The target was a WXG100 family type VII secretion target protein. Its site was a mostly helical surface with an adjoining loop, where aromatic and aliphatic side chains lay among polar ones.

Target sequence: MDGYGYYNYHTAESKVSGEAVKMSHNGTIKALSHAKAIEKHVSDSLNKAKELKSYVESGKWSGKTRDAFLSYLELIINLNADMKDALEDHTSALNALEKSIDDFSKLSEVKEIQKL

Starting minibinder, 73 residues: QSALEAFVEKMLKKAMDEDDDDPEGAILAALAAIAVNGDKKSAKKILESLKKMAKSKSVKEGIEEILDFVDKQ

Co-folded model of the target and the binder:
Amino acid sequence: MDGYGYYNYHTAESKVSGEAVKMSHNGTIKALSHAKAIEKHVSDSLNKAKELKSYVESGKWSGKTRDAFLSYLELIINLNADMKDALEDHTSALNALEKSIDDFSKLSEVKEIQKL
Amino acid sequence: QSALEAFVEKMLKKAMDEDDDDPEGAILAALAAIAVNGDKKSAKKILESLKKMAKSKSVKEGIEEILDFVDKQ
Repeated sequence: MDGYGYYNYHTAESKVSGEAVKMSHNGTIKALSHAKAIEKHVSDSLNKAKELKSYVESGKWSGKTRDAFLSYLELIINLNADMKDALEDHTSALNALEKSIDDFSKLSEVKEIQKL
Repeated sequence: QSALEAFVEKMLKKAMDEDDDDPEGAILAALAAIAVNGDKKSAKKILESLKKMAKSKSVKEGIEEILDFVDKQ
């Protein structure tokens, strides 16, 4: 390889690697924050749907349409619960990724100190 | 919010595929789910319009109960 690539490659690799880690870390933090907000909204939605179900069950509305409403609301509740579980898995994966990036950044800082 | 709307759309499609004889119940469940979860203003407008147009006493009573719940949120 060219001697041109040796110096520029080493310097450029170190600089790009540091910038890429920072951008990935910030992007992961933003993604985790959004995932937690969505998870909270889905959890709140699940609770509100359950409250609505109870409200209608104890109310005066009756008949075939009401029974259909409650059947579909139960399906919505079950689907929302499945979505909540999937979001918790997604949040856990993002949290693990954020920790891996954070651990990598700390390793890079230690390697910088060791060069001194 | 949009993930809940996608779930509601999927549930409506599933209900239509299951040959449901009472689509008004499914529509009201979908609108109620939207109304309680944040797009309250739009869902309430649709529910109010449906209440005025509804011929069925049961549909009117259902809309009234959903609106009453939403207003207490």

All structures and binding effects described here were computed predictions, not experimental findings.

The binder met the target through helices 2 and 4. Helix 2 lay across target Trp61, Phe69, Tyr72 and Ile76, while helix 4 covered target Leu52, Tyr55 and the loop around Trp61. Each step made substitutions in the best binder so far, the incumbent.

Step 1 was Val36Ile + Glu65Leu. Val36 in helix 2 had touched target Lys48; Glu65 in helix 4 had touched target Gly59 and hydrogen-bonded to the Lys60 backbone. After these substitutions, predicted affinity was higher, and both were kept. Ile36 reached target Ser45, Lys48 and Leu52, and Leu65 settled against target Tyr55 and Val56. Added hydrophobic packing probably helped, though neither substitution was tested alone.

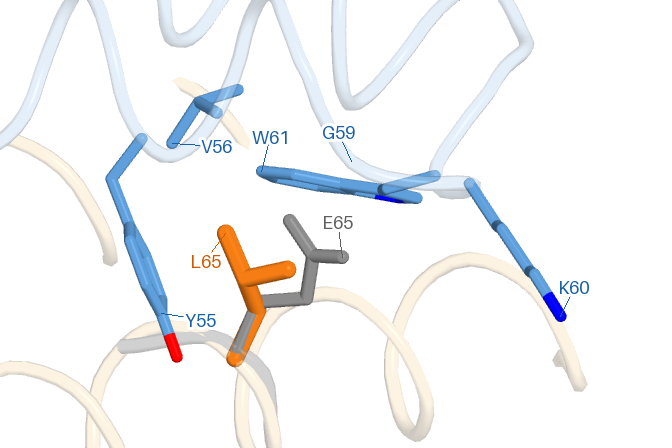
Glu65Leu near target Tyr55 and Val56, with the old side chain gray, the new one orange and target residues blue. These views use one predicted model apiece and draw its polar contacts as dashes; the discussion ignores those that don't recur across predictions.

Step 2 was Ala32Leu + Leu65Met. Ala32 in helix 2 had rested on target Phe69, and Leu65 on target Tyr55 and Val56. Once these were made, the binder was expected to grip far more loosely than the incumbent. No reliable complex emerged. Leucine may have overfilled the space beside target Phe69, or flexible methionine may have packed poorly.

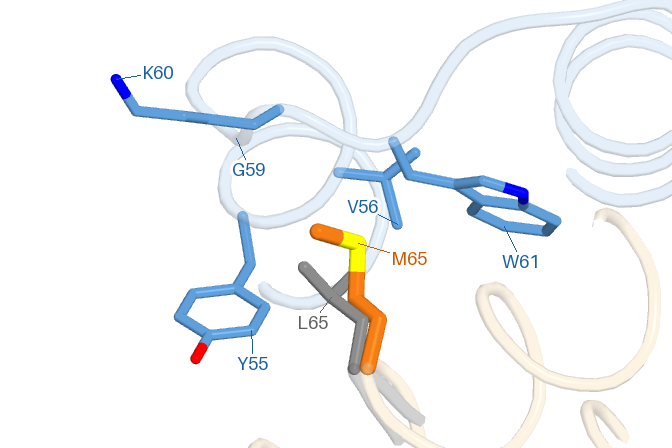
Leu65Met near target Tyr55, Val56 and Trp61.

Step 3 was Ala35Leu + Ile36Phe + Ile66Leu + Val70Ile. Ile36 had touched target Ser45, Lys48 and Leu52, and Ile66 target Phe69; the others had no stable contact. The variant was predicted to bind less avidly than the incumbent. Leu66 added target Leu52, but Phe36 held no lasting contact, and binder Leu28 and Ala32 lost target Trp61 and Phe69, respectively. Extra bulk may have displaced helix 2.

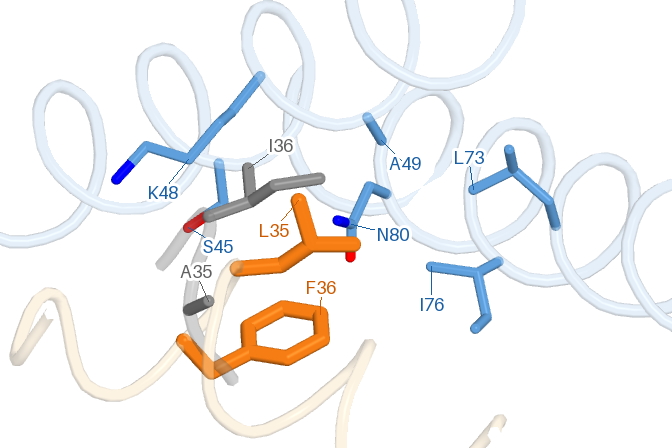
Ile36Phe + Ala35Leu near target Ser45, Lys48 and Ile76, with the old binder overlaid on the new pose.

Step 4 was Ile34Val + Glu48Lys, in helices 2 and 3, both outside the interface. The pair seemed not to matter for modelled binding and was not kept. Neither new residue engaged the target, although binder Ile36 traded target Leu52 for Ala49 and a backbone hydrogen bond to Lys48.

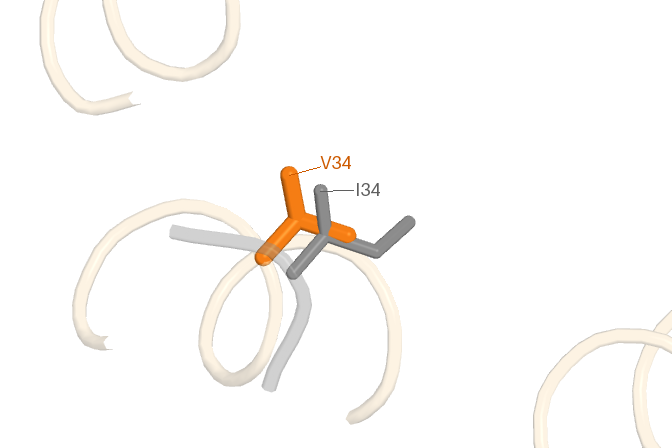
Ile34Val, with no target residue close enough to draw.

Step 5 was Ser58Asp + Gly62Val, in helix 4. Ser58 had hydrogen-bonded to target Trp61 and the Ser62 backbone, and Gly62 had grazed that tryptophan. With this pair, computed binding came out far weaker than for the incumbent. The binder could not be placed with confidence. Valine may have crowded the tryptophan, or aspartate may have suited the loop poorly.

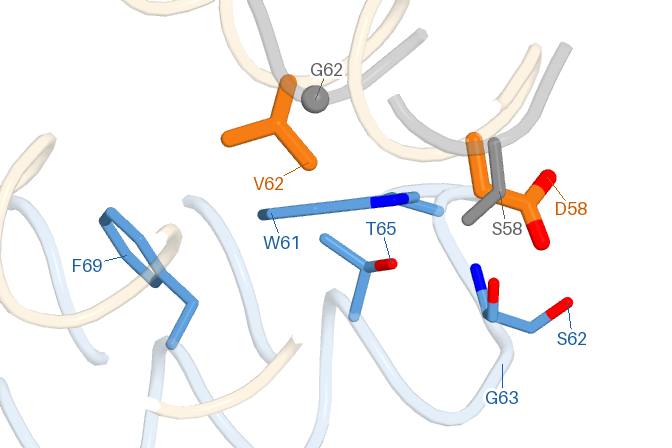
Ser58Asp + Gly62Val near target Trp61 and Ser62, overlaid on the earlier design's pose.

Step 6 was Glu24Leu + Ala33Gln, in helix 2. Glu24 had brushed target Thr65, and Ala33 had rested on target Ile76. The variant was predicted to bind better and became the incumbent. Leu24 packed against target Thr65, Gln33 retained target Ile76, and binder Asp21 gained target Lys64 and a hydrogen bond to Thr65. A closer fit around that threonine, whose methyl group suits leucine, probably outweighed lost contacts with target Ala68 and Trp61.

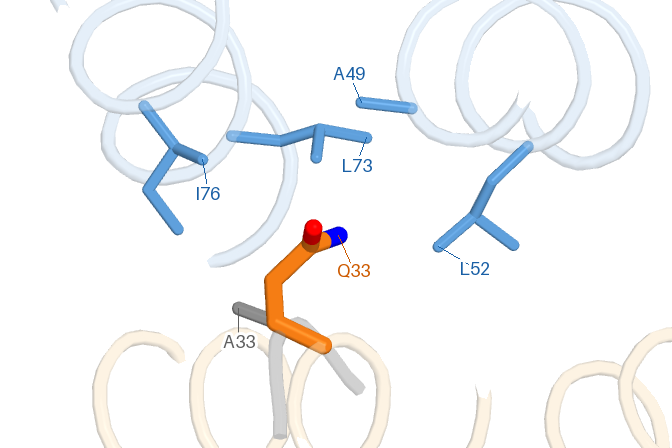
Ala33Gln near target Leu73 and Ile76.

Step 7 was Ala26Trp + Asn37Glu + Phe69Tyr + Lys72Phe. Ala26 had touched target Tyr72, and binder Phe69 target Glu51, Leu52 and Tyr55. Asn37 and Lys72 had hydrogen-bonded to target Ser45 and Tyr55, respectively. After these substitutions, predicted affinity was lower. Trp26 added target Ala68 and Glu37 kept the serine bond, but Tyr69 lost target Glu51 and Phe72 found no partner. Target Tyr55 lost its hydrogen bonds with binder positions 68 and 72, a plausible cost.

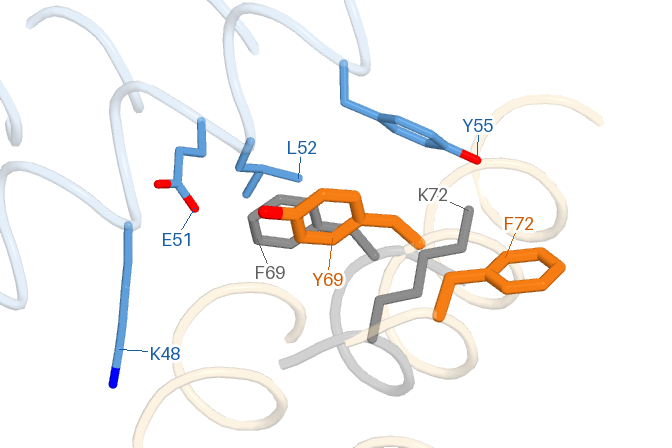
Phe69Tyr + Lys72Phe near target Glu51, Leu52 and Tyr55.

Step 8 was Gly62Val + Asp68Val. Gly62 had skimmed target Trp61, and Asp68 had hydrogen-bonded to target Tyr55. Once both were made, the expected grip was far looser than the incumbent's. No dependable arrangement was found. Gly62Val recurring with this outcome suggested crowding, although Val68 also lacked aspartate's hydrogen-bonding group.

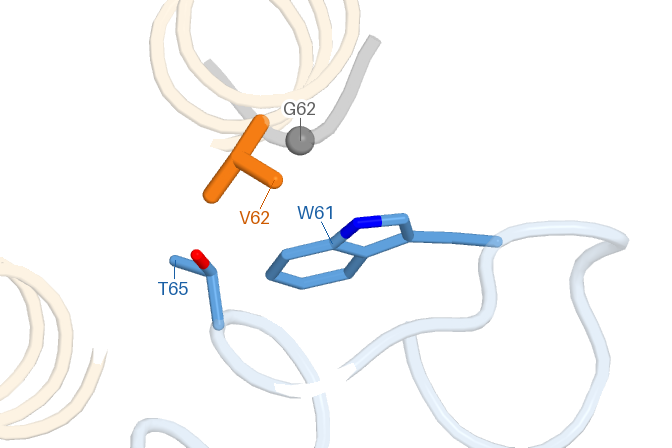
Gly62Val near target Trp61 and Thr65.

Step 9 was Asp19Gly + Ile34Val, in a loop and helix 2, where neither residue had engaged the target. The variant was predicted to bind about as well as the incumbent, which stayed. Contacts were unchanged, consistent with both positions lying outside the interface.

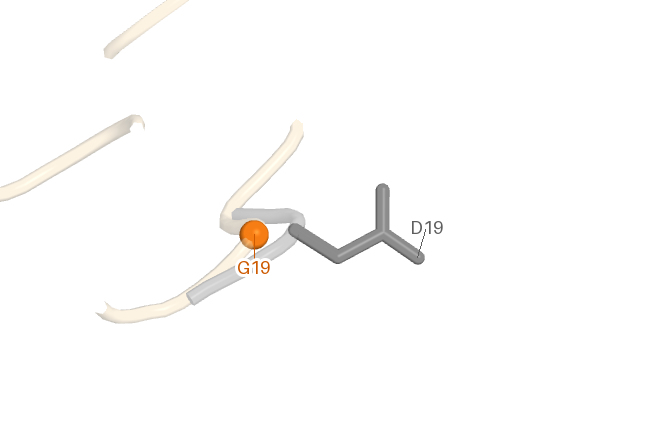
Asp19Gly, with no target residue within drawing range.

Step 10 was Leu28Ile + Asn37Arg + Leu65Lys + Lys72Ala. Leu28 had touched target Phe69, and Leu65 target Tyr55, Val56 and Trp61; Asn37 and Lys72 had bonded to target Ser45 and Tyr55. The set seemed to hurt modelled binding badly. Ile28 kept its contact, but Arg37 only brushed the serine and Lys65 retained only target Tyr55, whose hydrogen bonds to the binder disappeared. Charge on a hydrophobic patch probably compounded the lost bonds.

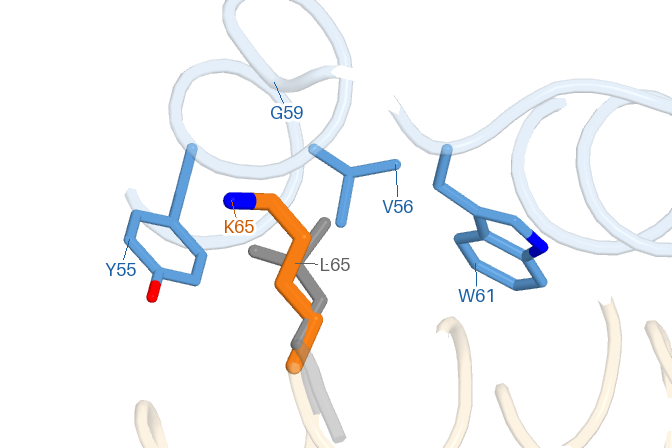
Leu65Lys near target Tyr55, Val56 and Trp61.

Step 11 was Ala6Lys + Ala54Ser, in helix 1 and a loop, both without lasting target contact. With these, computed binding came out about equal, and the incumbent stood. The new residues also stayed clear of the target, which likely explained the tie.

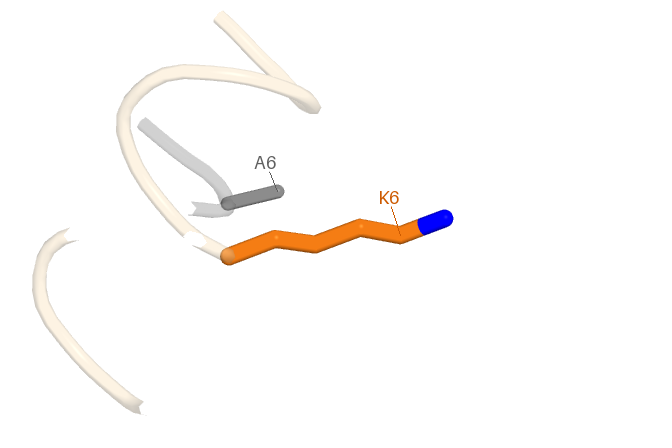
Ala6Lys, with no target residue near enough to show.

Step 12 was Leu28Arg + Asn37Leu + Leu65Met + Phe69Tyr. Leu28 had touched target Phe69, Asn37 had bonded to target Ser45, and binder Leu65 and Phe69 had covered the patch around target Tyr55. The variant was predicted to bind far worse. Without a trustworthy complex the cause remained uncertain, but burying arginine's charge or losing the serine bond could have contributed.

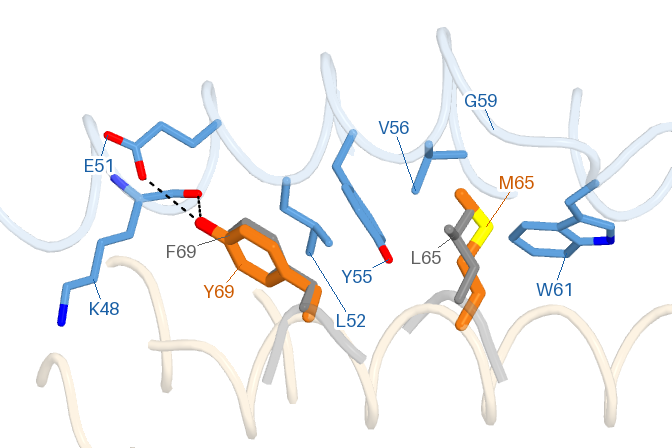
Phe69Tyr + Leu65Met near target Leu52, Tyr55 and Val56.

Step 13 was Leu4Ala + Met16Glu + Pro23Leu + Glu64Asp, across helices 1, 2 and 4. None of the old residues had consistently touched the target. After these substitutions, predicted affinity was higher, and all were carried forward. The new residues also lay outside the interface. Binder Leu28 regained target Trp61 as Leu65 lost it, and binder Asp21 stopped packing against target Thr65. These shifts did not clearly explain the gain.

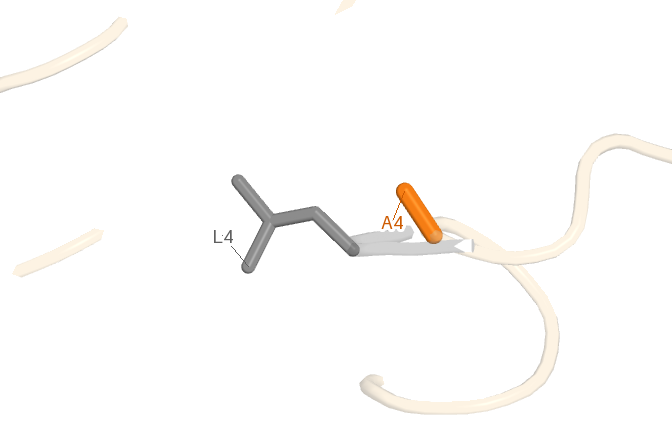
Leu4Ala, with no target residue close enough to draw.

Step 14 was Leu50Met + Ser58Gly. Leu50 in helix 3 had no stable contact, while Ser58 had bonded to target Trp61 and Ser62. Once these were made, the binder was expected to grip about as tightly as the incumbent, which remained. Met50 stayed outside the interface, Gly58 kept only the backbone bond to target Trp61, and binder Leu65 regained that tryptophan. The serine side chain therefore looked dispensable.

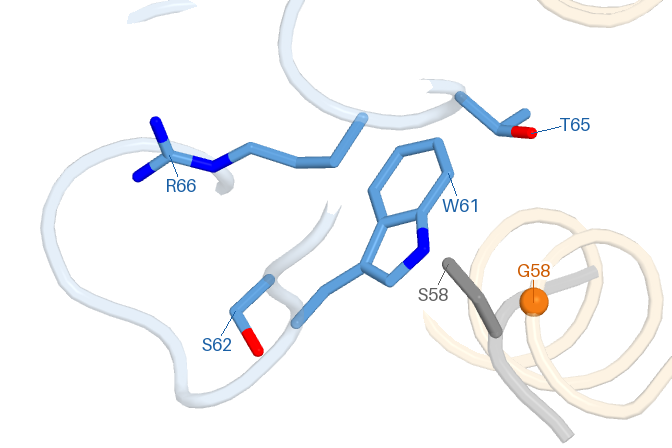
Ser58Gly near target Trp61 and Ser62.

Step 15 was Gly25Phe + Ile36Met + Glu61Lys + Leu65Lys. Gly25 had lightly touched target Thr65, Ala68, Phe69 and Tyr72, and Glu61 target Trp61. Ile36 had held target Lys48, and Leu65 target Tyr55 and Val56. The variant was predicted to bind far less avidly than the incumbent. No convincing bound structure appeared. Phenylalanine may have found no room in glycine's place, and Lys65 was again suspect.

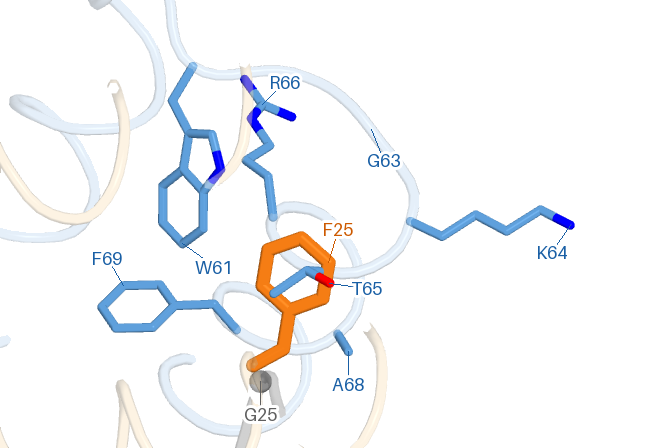
Gly25Phe near target Thr65, Ala68 and Phe69, overlaid on the earlier design's pose.

Step 16 was Ala26Thr + Ile36Trp. Ala26 had touched target Tyr72, and Ile36 had met target Lys48 through packing and a backbone hydrogen bond. The pair seemed to hurt modelled binding. Thr26 kept its contact, and Trp36 added target Ala49 and Leu52 but lost the backbone bond. Despite gains elsewhere, binder Ala32 and Asn37 lost packing against target Phe69 and Ser45, suggesting that a large ring had again shifted helix 2.

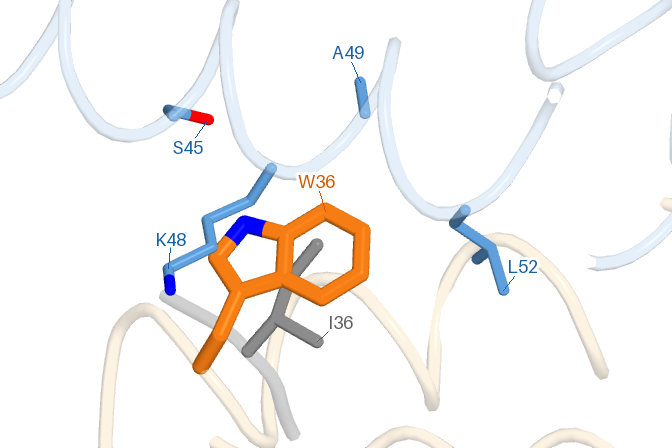
Ile36Trp near target Lys48, Ala49 and Leu52.

The best design came from step 13 and was predicted to bind far better than the start, with a confidently modelled interface. It carried Leu4Ala + Met16Glu + Pro23Leu + Glu24Leu + Ala33Gln + Val36Ile + Glu64Asp + Glu65Leu.

Final sequence: QSAAEAFVEKMLKKAEDEDDDDLLGAILAALAQIAINGDKKSAKKILESLKKMAKSKSVKEGIDLILDFVDKQ

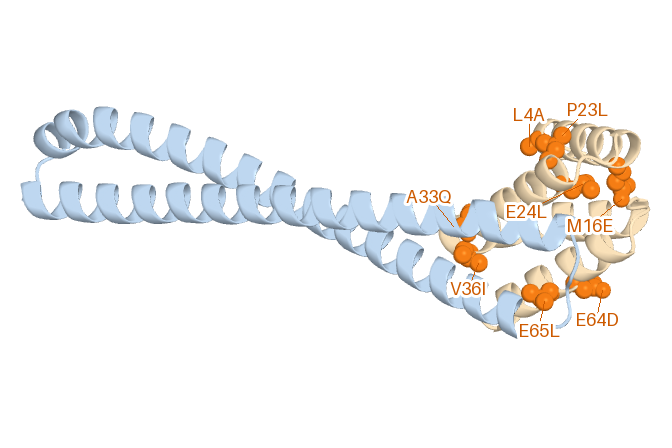
The whole final complex, with the target pale blue, the binder pale orange and side chains that differ from the start as orange spheres.

The predictions favored a hydrophobic binder face: Leu28, Ala29, Ala32 and Ile66 on target Phe69, Leu65 and Phe69 around target Tyr55, Leu24 on target Thr65, and medium-sized Ile36 on target Lys48. Around it they favored hydrogen-bonding side chains, with binder Asp21, Asp22 and Asn37 meeting target Thr65, Tyr72 and Ser45, respectively, and binder Asp68 and Lys72 meeting target Tyr55. Gln33 fitted beside target Ile76, and at binder position 58 a backbone bond appeared sufficient.

They disfavored designs with bulk at binder Gly25, Ala32 or Gly62, aromatic rings at 36, lysine or methionine at 65, or no hydrogen bonds to target Tyr55. Because substitutions always came in groups, each single-position preference remained an inference.